User: Which surface of the target does this binder cover? The target is a universal stress protein from Burkholderiales, and the design is a 90-residue minibinder.

Target sequence: MYQRILLAVDGSRSSDLALSQAIIIAKATGAEVKALFVVDDSDVFFEASYFNPKELVDNITAHGRKALDAASARLSEAGVRNSVKLDEKPVAPGRISLTIVTEADAWNADLIVLGTHGRRGVRRLLMGSVSEGVLAKTSKPVLLVRSEVEG

Starting binder sequence: SYKIMVYLAFQLENLEKAKEILEALGIPFEEKENRIKAKIKDPEEKYSMFIDVKLDEEGKARVEIAAKAEEEAVEKLMELLLKIKEKAKQ

A model of the two together, with the target as the first chain:
Amino acid sequence: MYQRILLAVDGSRSSDLALSQAIIIAKATGAEVKALFVVDDSDVFFEASYFNPKELVDNITAHGRKALDAASARLSEAGVRNSVKLDEKPVAPGRISLTIVTEADAWNADLIVLGTHGRRGVRRLLMGSVSEGVLAKTSKPVLLVRSEVEG
Amino acid sequence: SYKIMVYLAFQLENLEKAKEILEALGIPFEEKENRIKAKIKDPEEKYSMFIDVKLDEEGKARVEIAAKAEEEAVEKLMELLLKIKEKAKQ
Repeated sequence: MYQRILLAVDGSRSSDLALSQAIIIAKATGAEVKALFVVDDSDVFFEASYFNPKELVDNITAHGRKALDAASARLSEAGVRNSVKLDEKPVAPGRISLTIVTEADAWNADLIVLGTHGRRGVRRLLMGSVSEGVLAKTSKPVLLVRSEVEG
Repeated sequence: SYKIMVYLAFQLENLEKAKEILEALGIPFEEKENRIKAKIKDPEEKYSMFIDVKLDEEGKARVEIAAKAEEEAVEKLMELLLKIKEKAKQ
């Protein structure tokens, strides 16, 4: 039975659907859920010539806090024991998947749940780069969720 | 029509363990060249599932399950996936 579910959150639709599935599983198993948001500052490097880099990172961090607060509220409303973590210093820039796996290991998660496509949208056939990276880096079970794409 | 797509991946010790689980759950499968494939379709068409098992770089059996489900059928789909995982620990 799953006892500790690590849920990666980014505020996207796929992430919200992943949260819904994590709630279903947690209610069925009694598992607790830890929601993790990883600040992705990889794009900040490419936009720094136009903006203050700190302001861009602050905006991403604020978005992450809001997404985590919303996730925690939904988990609590469903009666699911939960905690949140905003990871402002990922293992390395652009290494979101490694950060997720590292947190899952440190917390001893027995299931990792995330959306297949992040905030960058959906143009791929199967899954996004974060999801592929997580699958490549862990032997823990991974559940990926997305909405059906018409066509 | 289906509203949710779900993908679950995990590892098993070897292909024999994967076959034991599928047999215990009554899931028909095909095996060819160290790869196992199974399809499960809900008679009421509320979900469908494709199971693919192949050896990974470490020589373990990587199980990948792709499913489409209506939101109302997702609980049954997740129960099936939990049974597969539970059998994997035996």

Reply: It covers a strand near the target's C-terminus, Val142 to Ser147, and the neighbouring helices and loops. The binder's first strand pairs with that strand through backbone hydrogen bonds, while its second helix rests against target Tyr2, Ile25 and Pro141. All structures and outcomes here are computed predictions rather than laboratory measurements.

User: What happens in the first round, with binder Leu8 to Phe and Gln11 to Ser?

Reply: Predicted affinity is essentially unchanged, so the starting design remains the parent sequence, the one on which substitutions are made. Leu8 lies against target Leu143, and Phe also reaches Pro141 and Val142 without evident benefit. Position 11 only grazes target Ser139 with either side chain.

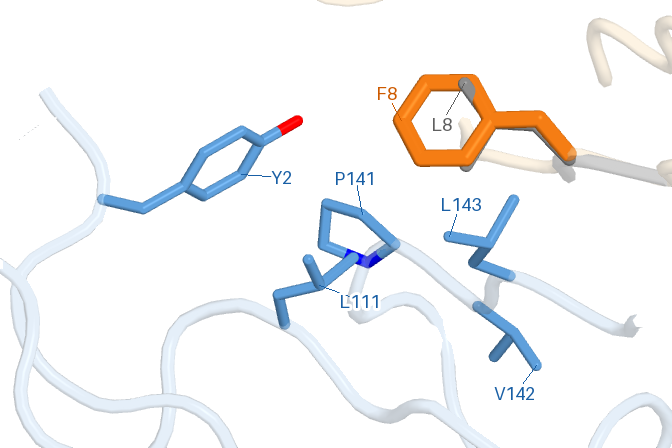
Binder Leu8 to Phe near target Pro141, Val142 and Leu143, with the old side chain gray, the new one orange and target residues blue. These views use one predicted model apiece and draw its polar contacts as dashes; the description keeps to bonds found in a majority of the models.

User: What about binder Lys3 to Tyr with Tyr7 to Phe?

Reply: The pair is inferior by the score and is dropped. In the parent sequence, Lys3 pairs backbones with target Glu148, while Tyr7 contacts target Met127, Leu135 and Leu144. The variant has no reliable pose, so contacts cannot assign the loss to either substitution.

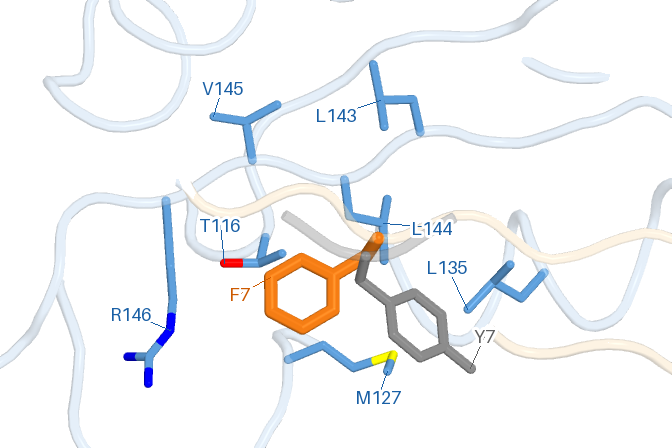
Binder Tyr7 to Phe, laid onto the earlier pose, near target Met127, Leu135 and Leu144.

User: And binder Tyr7 to Phe with Ala9 to Phe?

Reply: Predicted affinity rises sharply, and both substitutions enter the parent sequence. Ala9 offers only a backbone hydrogen bond to target Val142. Phe9 keeps it and settles against target Met127, Leu135 and Leu144, the patch Tyr7 covers in the starting design. Phe7 stays on target Leu144 and now meets Thr116 and Leu126, while binder Ile4 moves from target Leu17 to Gln21. Together the rings probably bury more hydrophobic surface, though this round cannot separate their contributions.

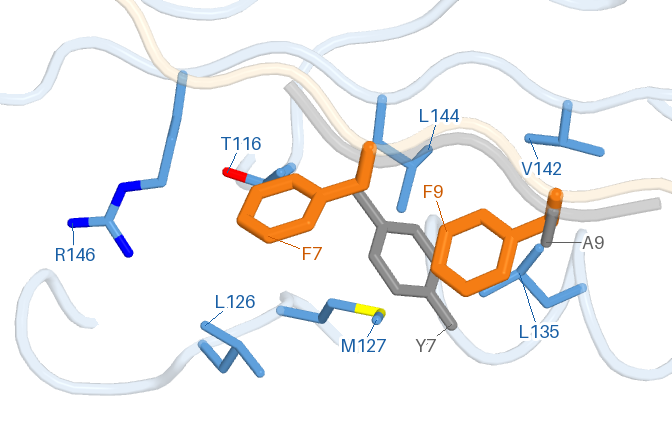
Binder Tyr7 to Phe and Ala9 to Phe near target Thr116, Leu126, Met127, Leu135 and Leu144.

User: How do binder Ile4 to Lys and Met5 to Tyr fare?

Reply: They are far inferior by the score and are not kept. Ile4 sits against target Gln21 and Val145, and Met5 along target Arg146 and Glu148. A partly buried charge or a bulky ring could be responsible, but the variant cannot be placed with confidence.

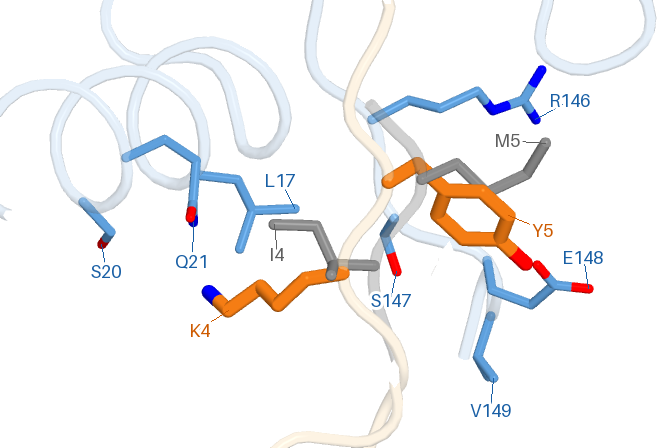
Binder Ile4 to Lys and Met5 to Tyr, laid onto the earlier pose, near target Gln21, Arg146 and Glu148.

User: What does binder Phe9 to Asp do?

Reply: Predicted affinity falls steeply, so Phe9 stays. No dependable pose emerges, but Asp would put a short, charged side chain where the ring meets target Met127, Leu135 and Leu144. That nonpolar patch probably cannot compensate a carboxylate for losing its surrounding water.

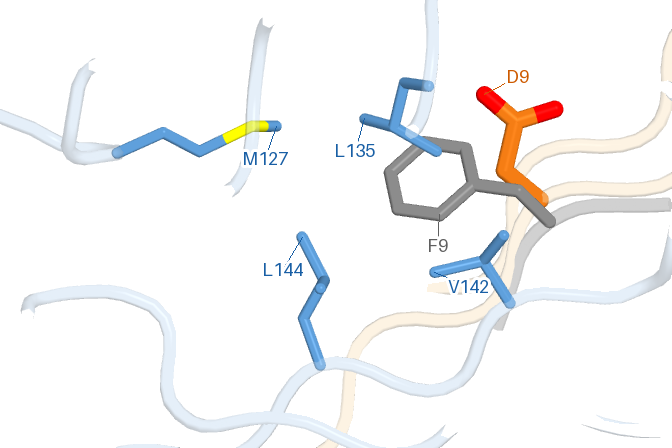
Binder Phe9 to Asp, laid onto the earlier pose, near target Met127, Leu135 and Leu144.

User: And binder Met5 to Asn?

Reply: This substitution is superior by the score and joins the parent sequence. Like Met, Asn pairs backbones with target Arg146 and lies against Arg146 and Glu148. It adds a hydrogen bond to Glu148, which may explain the gain in this background, since an amide suits such polar neighbours.

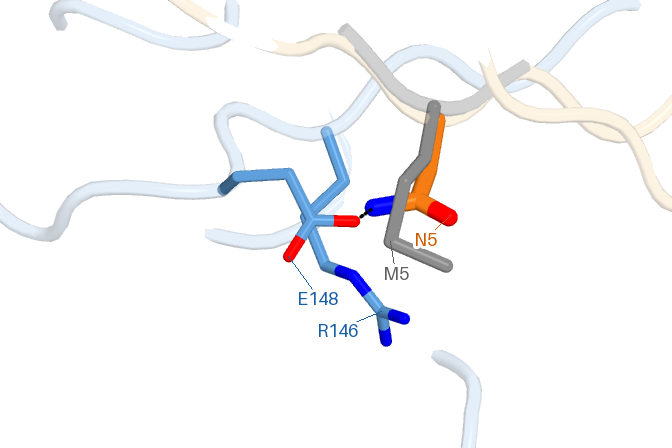
Binder Met5 to Asn beside target Arg146 and Glu148.

User: What comes of binder Phe9 to Trp with Lys89 to Leu?

Reply: A large fall in predicted affinity leaves the parent sequence as it is. Phe9 rests on target Leu135 and Leu144, whereas Lys89 only brushes target Met1 and Asp110. Trp may be too large for the patch, but the pose is uncertain and Leu89 could contribute.

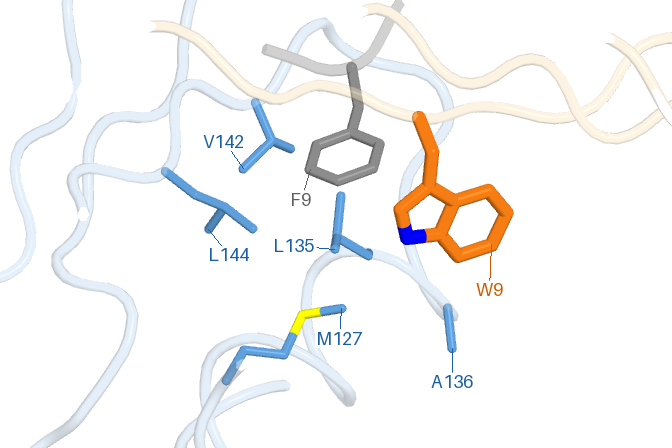
Binder Phe9 to Trp near target Met127, Leu135 and Leu144.

User: How about binder Leu8 to Val?

Reply: Val is inferior by the score, so Leu8 is retained. Both touch target Leu143, but with Val, binder Met78 loses target Ile25. Binder Val6 also trades target Val145 for Leu143, and binder Phe7 trades target Arg146 for Thr116. Since Phe appears tolerated at position 8, the shorter Val may fill the space too poorly to preserve the surrounding packing.

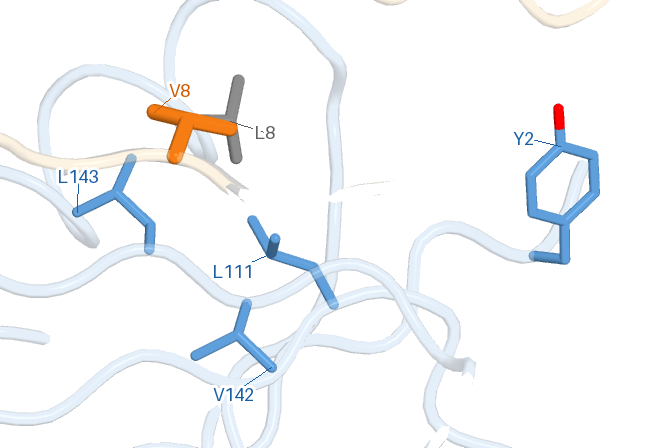
Binder Leu8 to Val near target Tyr2, Leu111 and Leu143.

User: What if binder Leu8 to Val comes with Phe9 to Ile?

Reply: Predicted affinity falls a long way, and neither is kept. There is no trustworthy pose to interpret. Val8 is already unfavourable alone, and the branched Ile may cover target Leu135 and Leu144 less well than a flat ring.

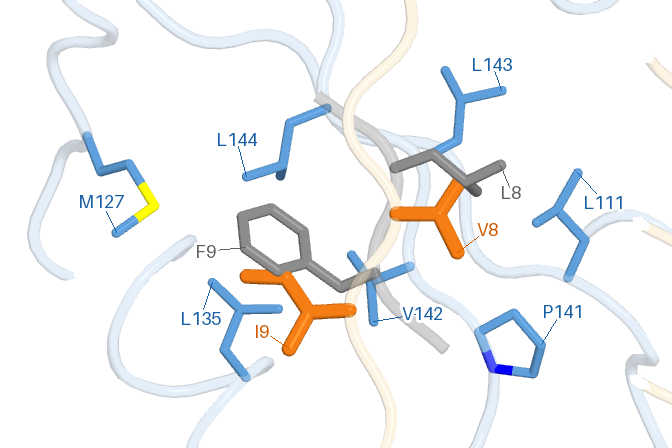
Binder Leu8 to Val and Phe9 to Ile near target Leu135, Leu143 and Leu144.

User: And binder Lys3 to Tyr with Phe7 to Leu?

Reply: By the score, this variant is far inferior and is set aside. In the parent sequence, Lys3 bonds to the backbone of target Glu148, and Phe7 lies on target Leu144 and Arg146. The variant's placement is unresolved. Both rounds containing Tyr3 lose ground, but neither tests it alone.

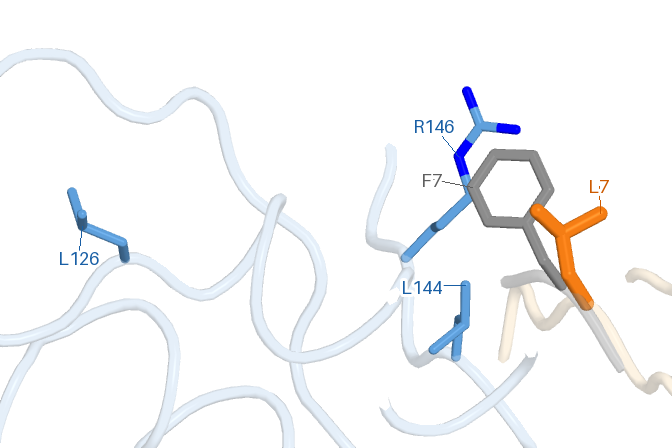
Binder Phe7 to Leu near target Leu126, Leu144 and Arg146.

User: What follows from binder Tyr2 to Ser and Phe9 to Leu?

Reply: Predicted affinity falls heavily, and the parent sequence stands. Binder Tyr2 scarcely reaches target Val149, so losing the Phe9 ring from target Leu135 and Leu144 seems the likelier cause. With paired substitutions and no reliable pose, that remains an inference.

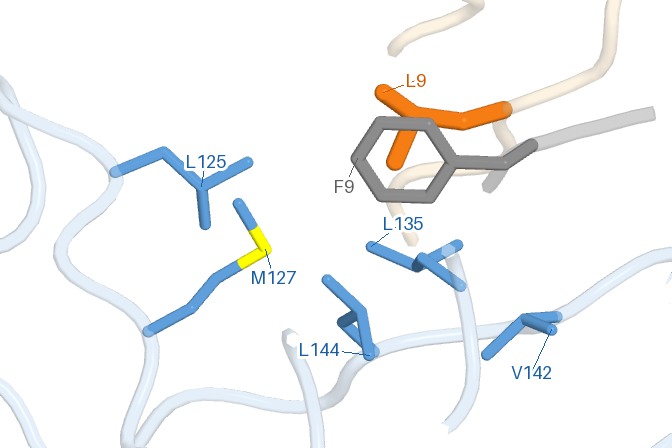
Binder Phe9 to Leu near target Met127, Leu135 and Leu144.

User: How does the round with binder Phe10 to Arg and Glu75 to Arg go?

Reply: The result is far inferior by the score, and both are discarded. Arg10 gives up the ring's contact with target Pro141 for a hydrogen bond to the Ser139 backbone. Glu75 hardly meets target Ile24, while Arg75 contacts target Met1 and bonds to the Ala28 backbone. The binder shifts: its Val6 gains target Leu143, but its Lys3 and Asn5 lose their hydrogen bonds to target Glu148, and its Ile4 leaves target Val145. The new bonds apparently cannot repay the disturbed pairing and packing.

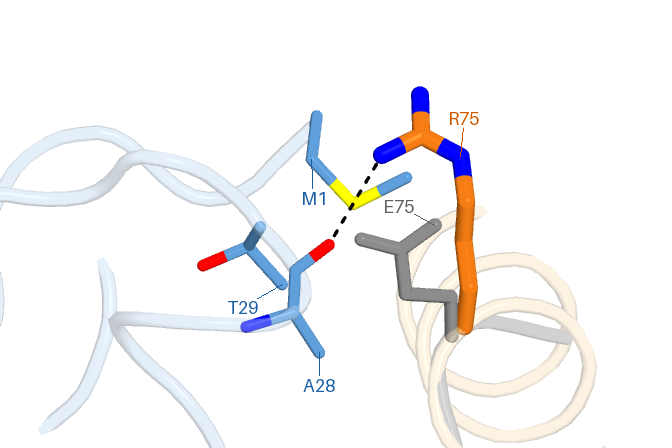
Binder Glu75 to Arg, with the old binder laid onto the new pose, near target Met1, Ala28 and Thr29.

User: What about binder Phe7 to Tyr alone?

Reply: The two are level by the score, so Phe7 remains. Tyr keeps the backbone bond and packing with target Leu144, and hydrogen bonds to Arg146 instead of simply leaning on it. The hydroxyl seems to matter little, which suggests that Phe9 supplies most of the earlier joint gain.

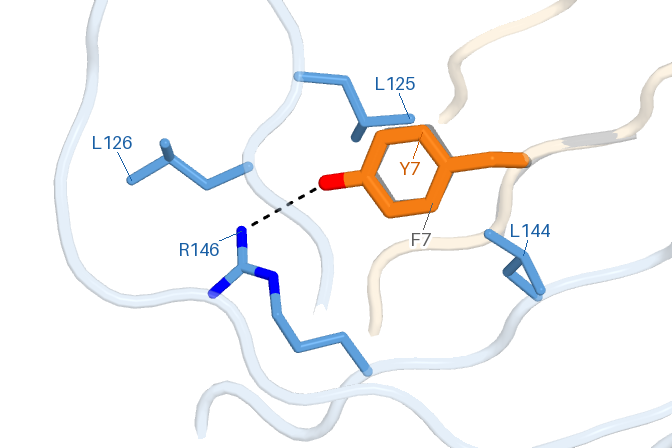
Binder Phe7 to Tyr near target Leu144 and Arg146.

User: And binder Tyr2 to Glu with Lys85 to Leu?

Reply: Predicted affinity rises greatly, making this the parent sequence. Glu2 replaces a marginal contact at target Val149 with a salt bridge to Arg13 and a hydrogen bond to Ser147. Leu85 loses the contact Lys makes with target Pro141, but stays against target Tyr2 and adds a hydrogen bond to it involving the backbone.

Elsewhere, binder Lys89 gains target Tyr2 and binder Val6 gains target Leu143. Binder Ile4 and Val6 leave target Val145, and Asn5 loses its bond to target Glu148. Charge pairing and a more hydrophobic helix face may both help, but neither is isolated.

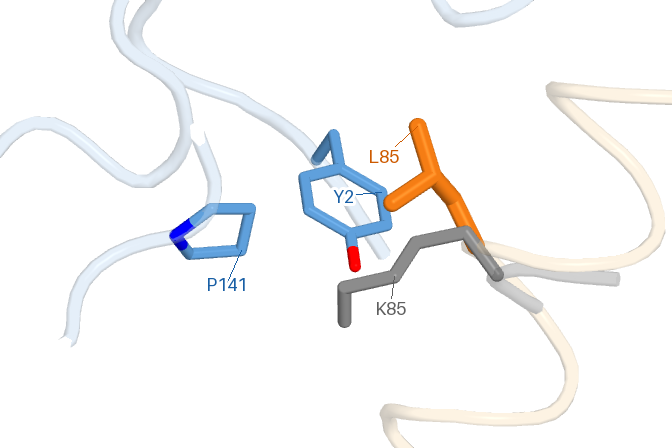
Binder Lys85 to Leu beside target Tyr2 and Pro141.

User: What do binder Val6 to Ile and Phe7 to Tyr give?

Reply: Predicted affinity holds about steady, and neither is adopted. Ile6 keeps target Leu143 and adds Gln21, while Tyr7 keeps target Leu144 and exchanges Thr116 for Leu125. Binder Lys68 gains a salt bridge to target Glu148 as binder Leu82 loses target Thr29, so the changes may offset each other.

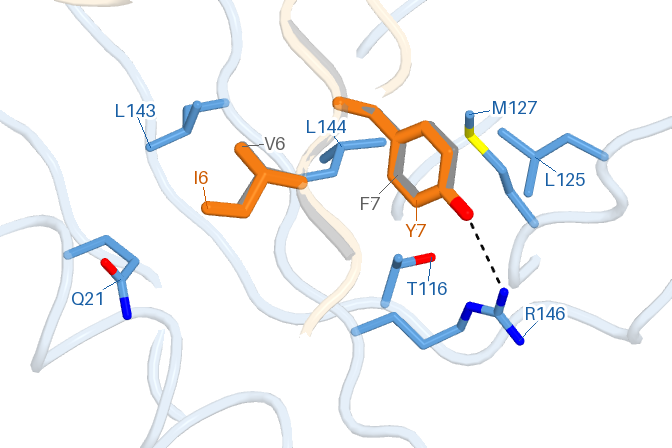
Binder Val6 to Ile and Phe7 to Tyr near target Gln21, Leu125, Leu143 and Leu144.

User: And binder Asn5 to Ile with Phe7 to Tyr?

Reply: It is roughly a tie by the score, leaving the parent sequence unchanged. Ile5 preserves the backbone bond to target Arg146 and adds packing on Arg146 and Glu148, while Tyr7 matches the contacts of Phe. Binder Lys68 and Glu75 gain target Glu148 and Ile24 respectively, and binder Val6 moves from target Leu143 to Val145. Asn5 already lacks its Glu148 bond in this background, which may be why replacing it costs little.

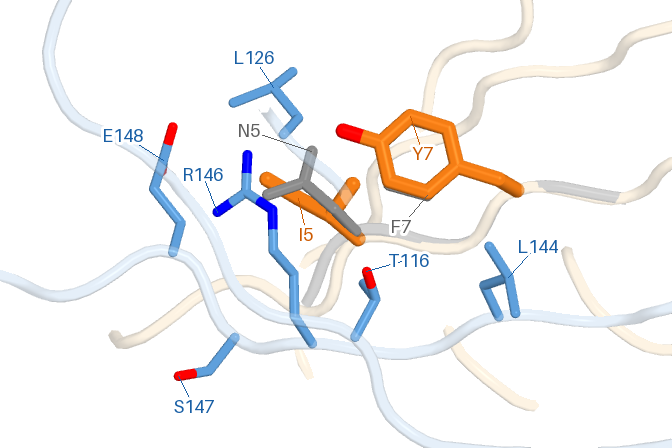
Binder Asn5 to Ile and Phe7 to Tyr near target Thr116, Leu144, Arg146 and Glu148.

User: Which design is best overall?

Reply: It is the one carrying Tyr2 to Glu, Met5 to Asn, Tyr7 to Phe, Ala9 to Phe and Lys85 to Leu. It is far superior to the start by the score, and its interface is confidently predicted.

Final binder sequence: SEKINVFLFFQLENLEKAKEILEALGIPFEEKENRIKAKIKDPEEKYSMFIDVKLDEEGKARVEIAAKAEEEAVEKLMELLLKILEKAKQ

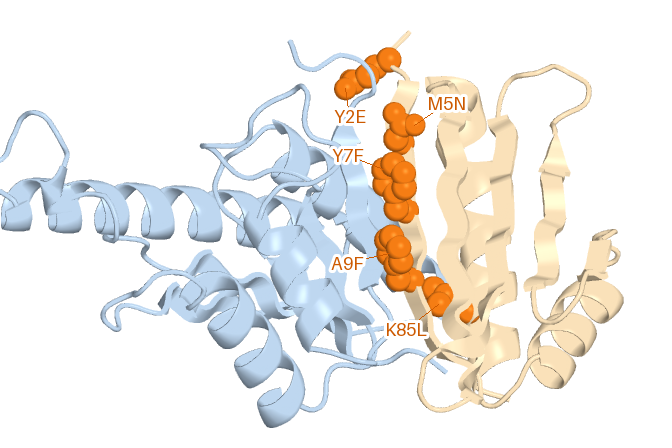
The whole final complex, with the target pale blue, the binder pale orange and side chains that differ from the start as orange spheres.

User: What does this target want from a binder?

Reply: The predictions favor a strand whose positions 3, 5, 7 and 9 pair backbones with target Glu148, Arg146, Leu144 and Val142. The clearest side-chain preference is Phe at binder position 9, against target Met127, Leu135 and Leu144. Position 7 takes Phe or Tyr, and position 8 suits Leu, or apparently Phe, over target Leu143. Position 5 favors Asn over Met, though Ile appears tolerated in the final background.

The predictions also favor binder Glu2 near target Arg13 together with binder Leu85 on target Tyr2, in a helix whose Met78 and Leu82 cover target Ile25 and Thr29.

They argue against Asp at binder position 9 and Val at 8. Less certainly, because these come only in pairs, they disfavor Trp, Ile or Leu at 9, Leu at 7, Tyr at 3, Lys4 with Tyr5, and arginines at 10 and 75, which accompany a loss of strand pairing.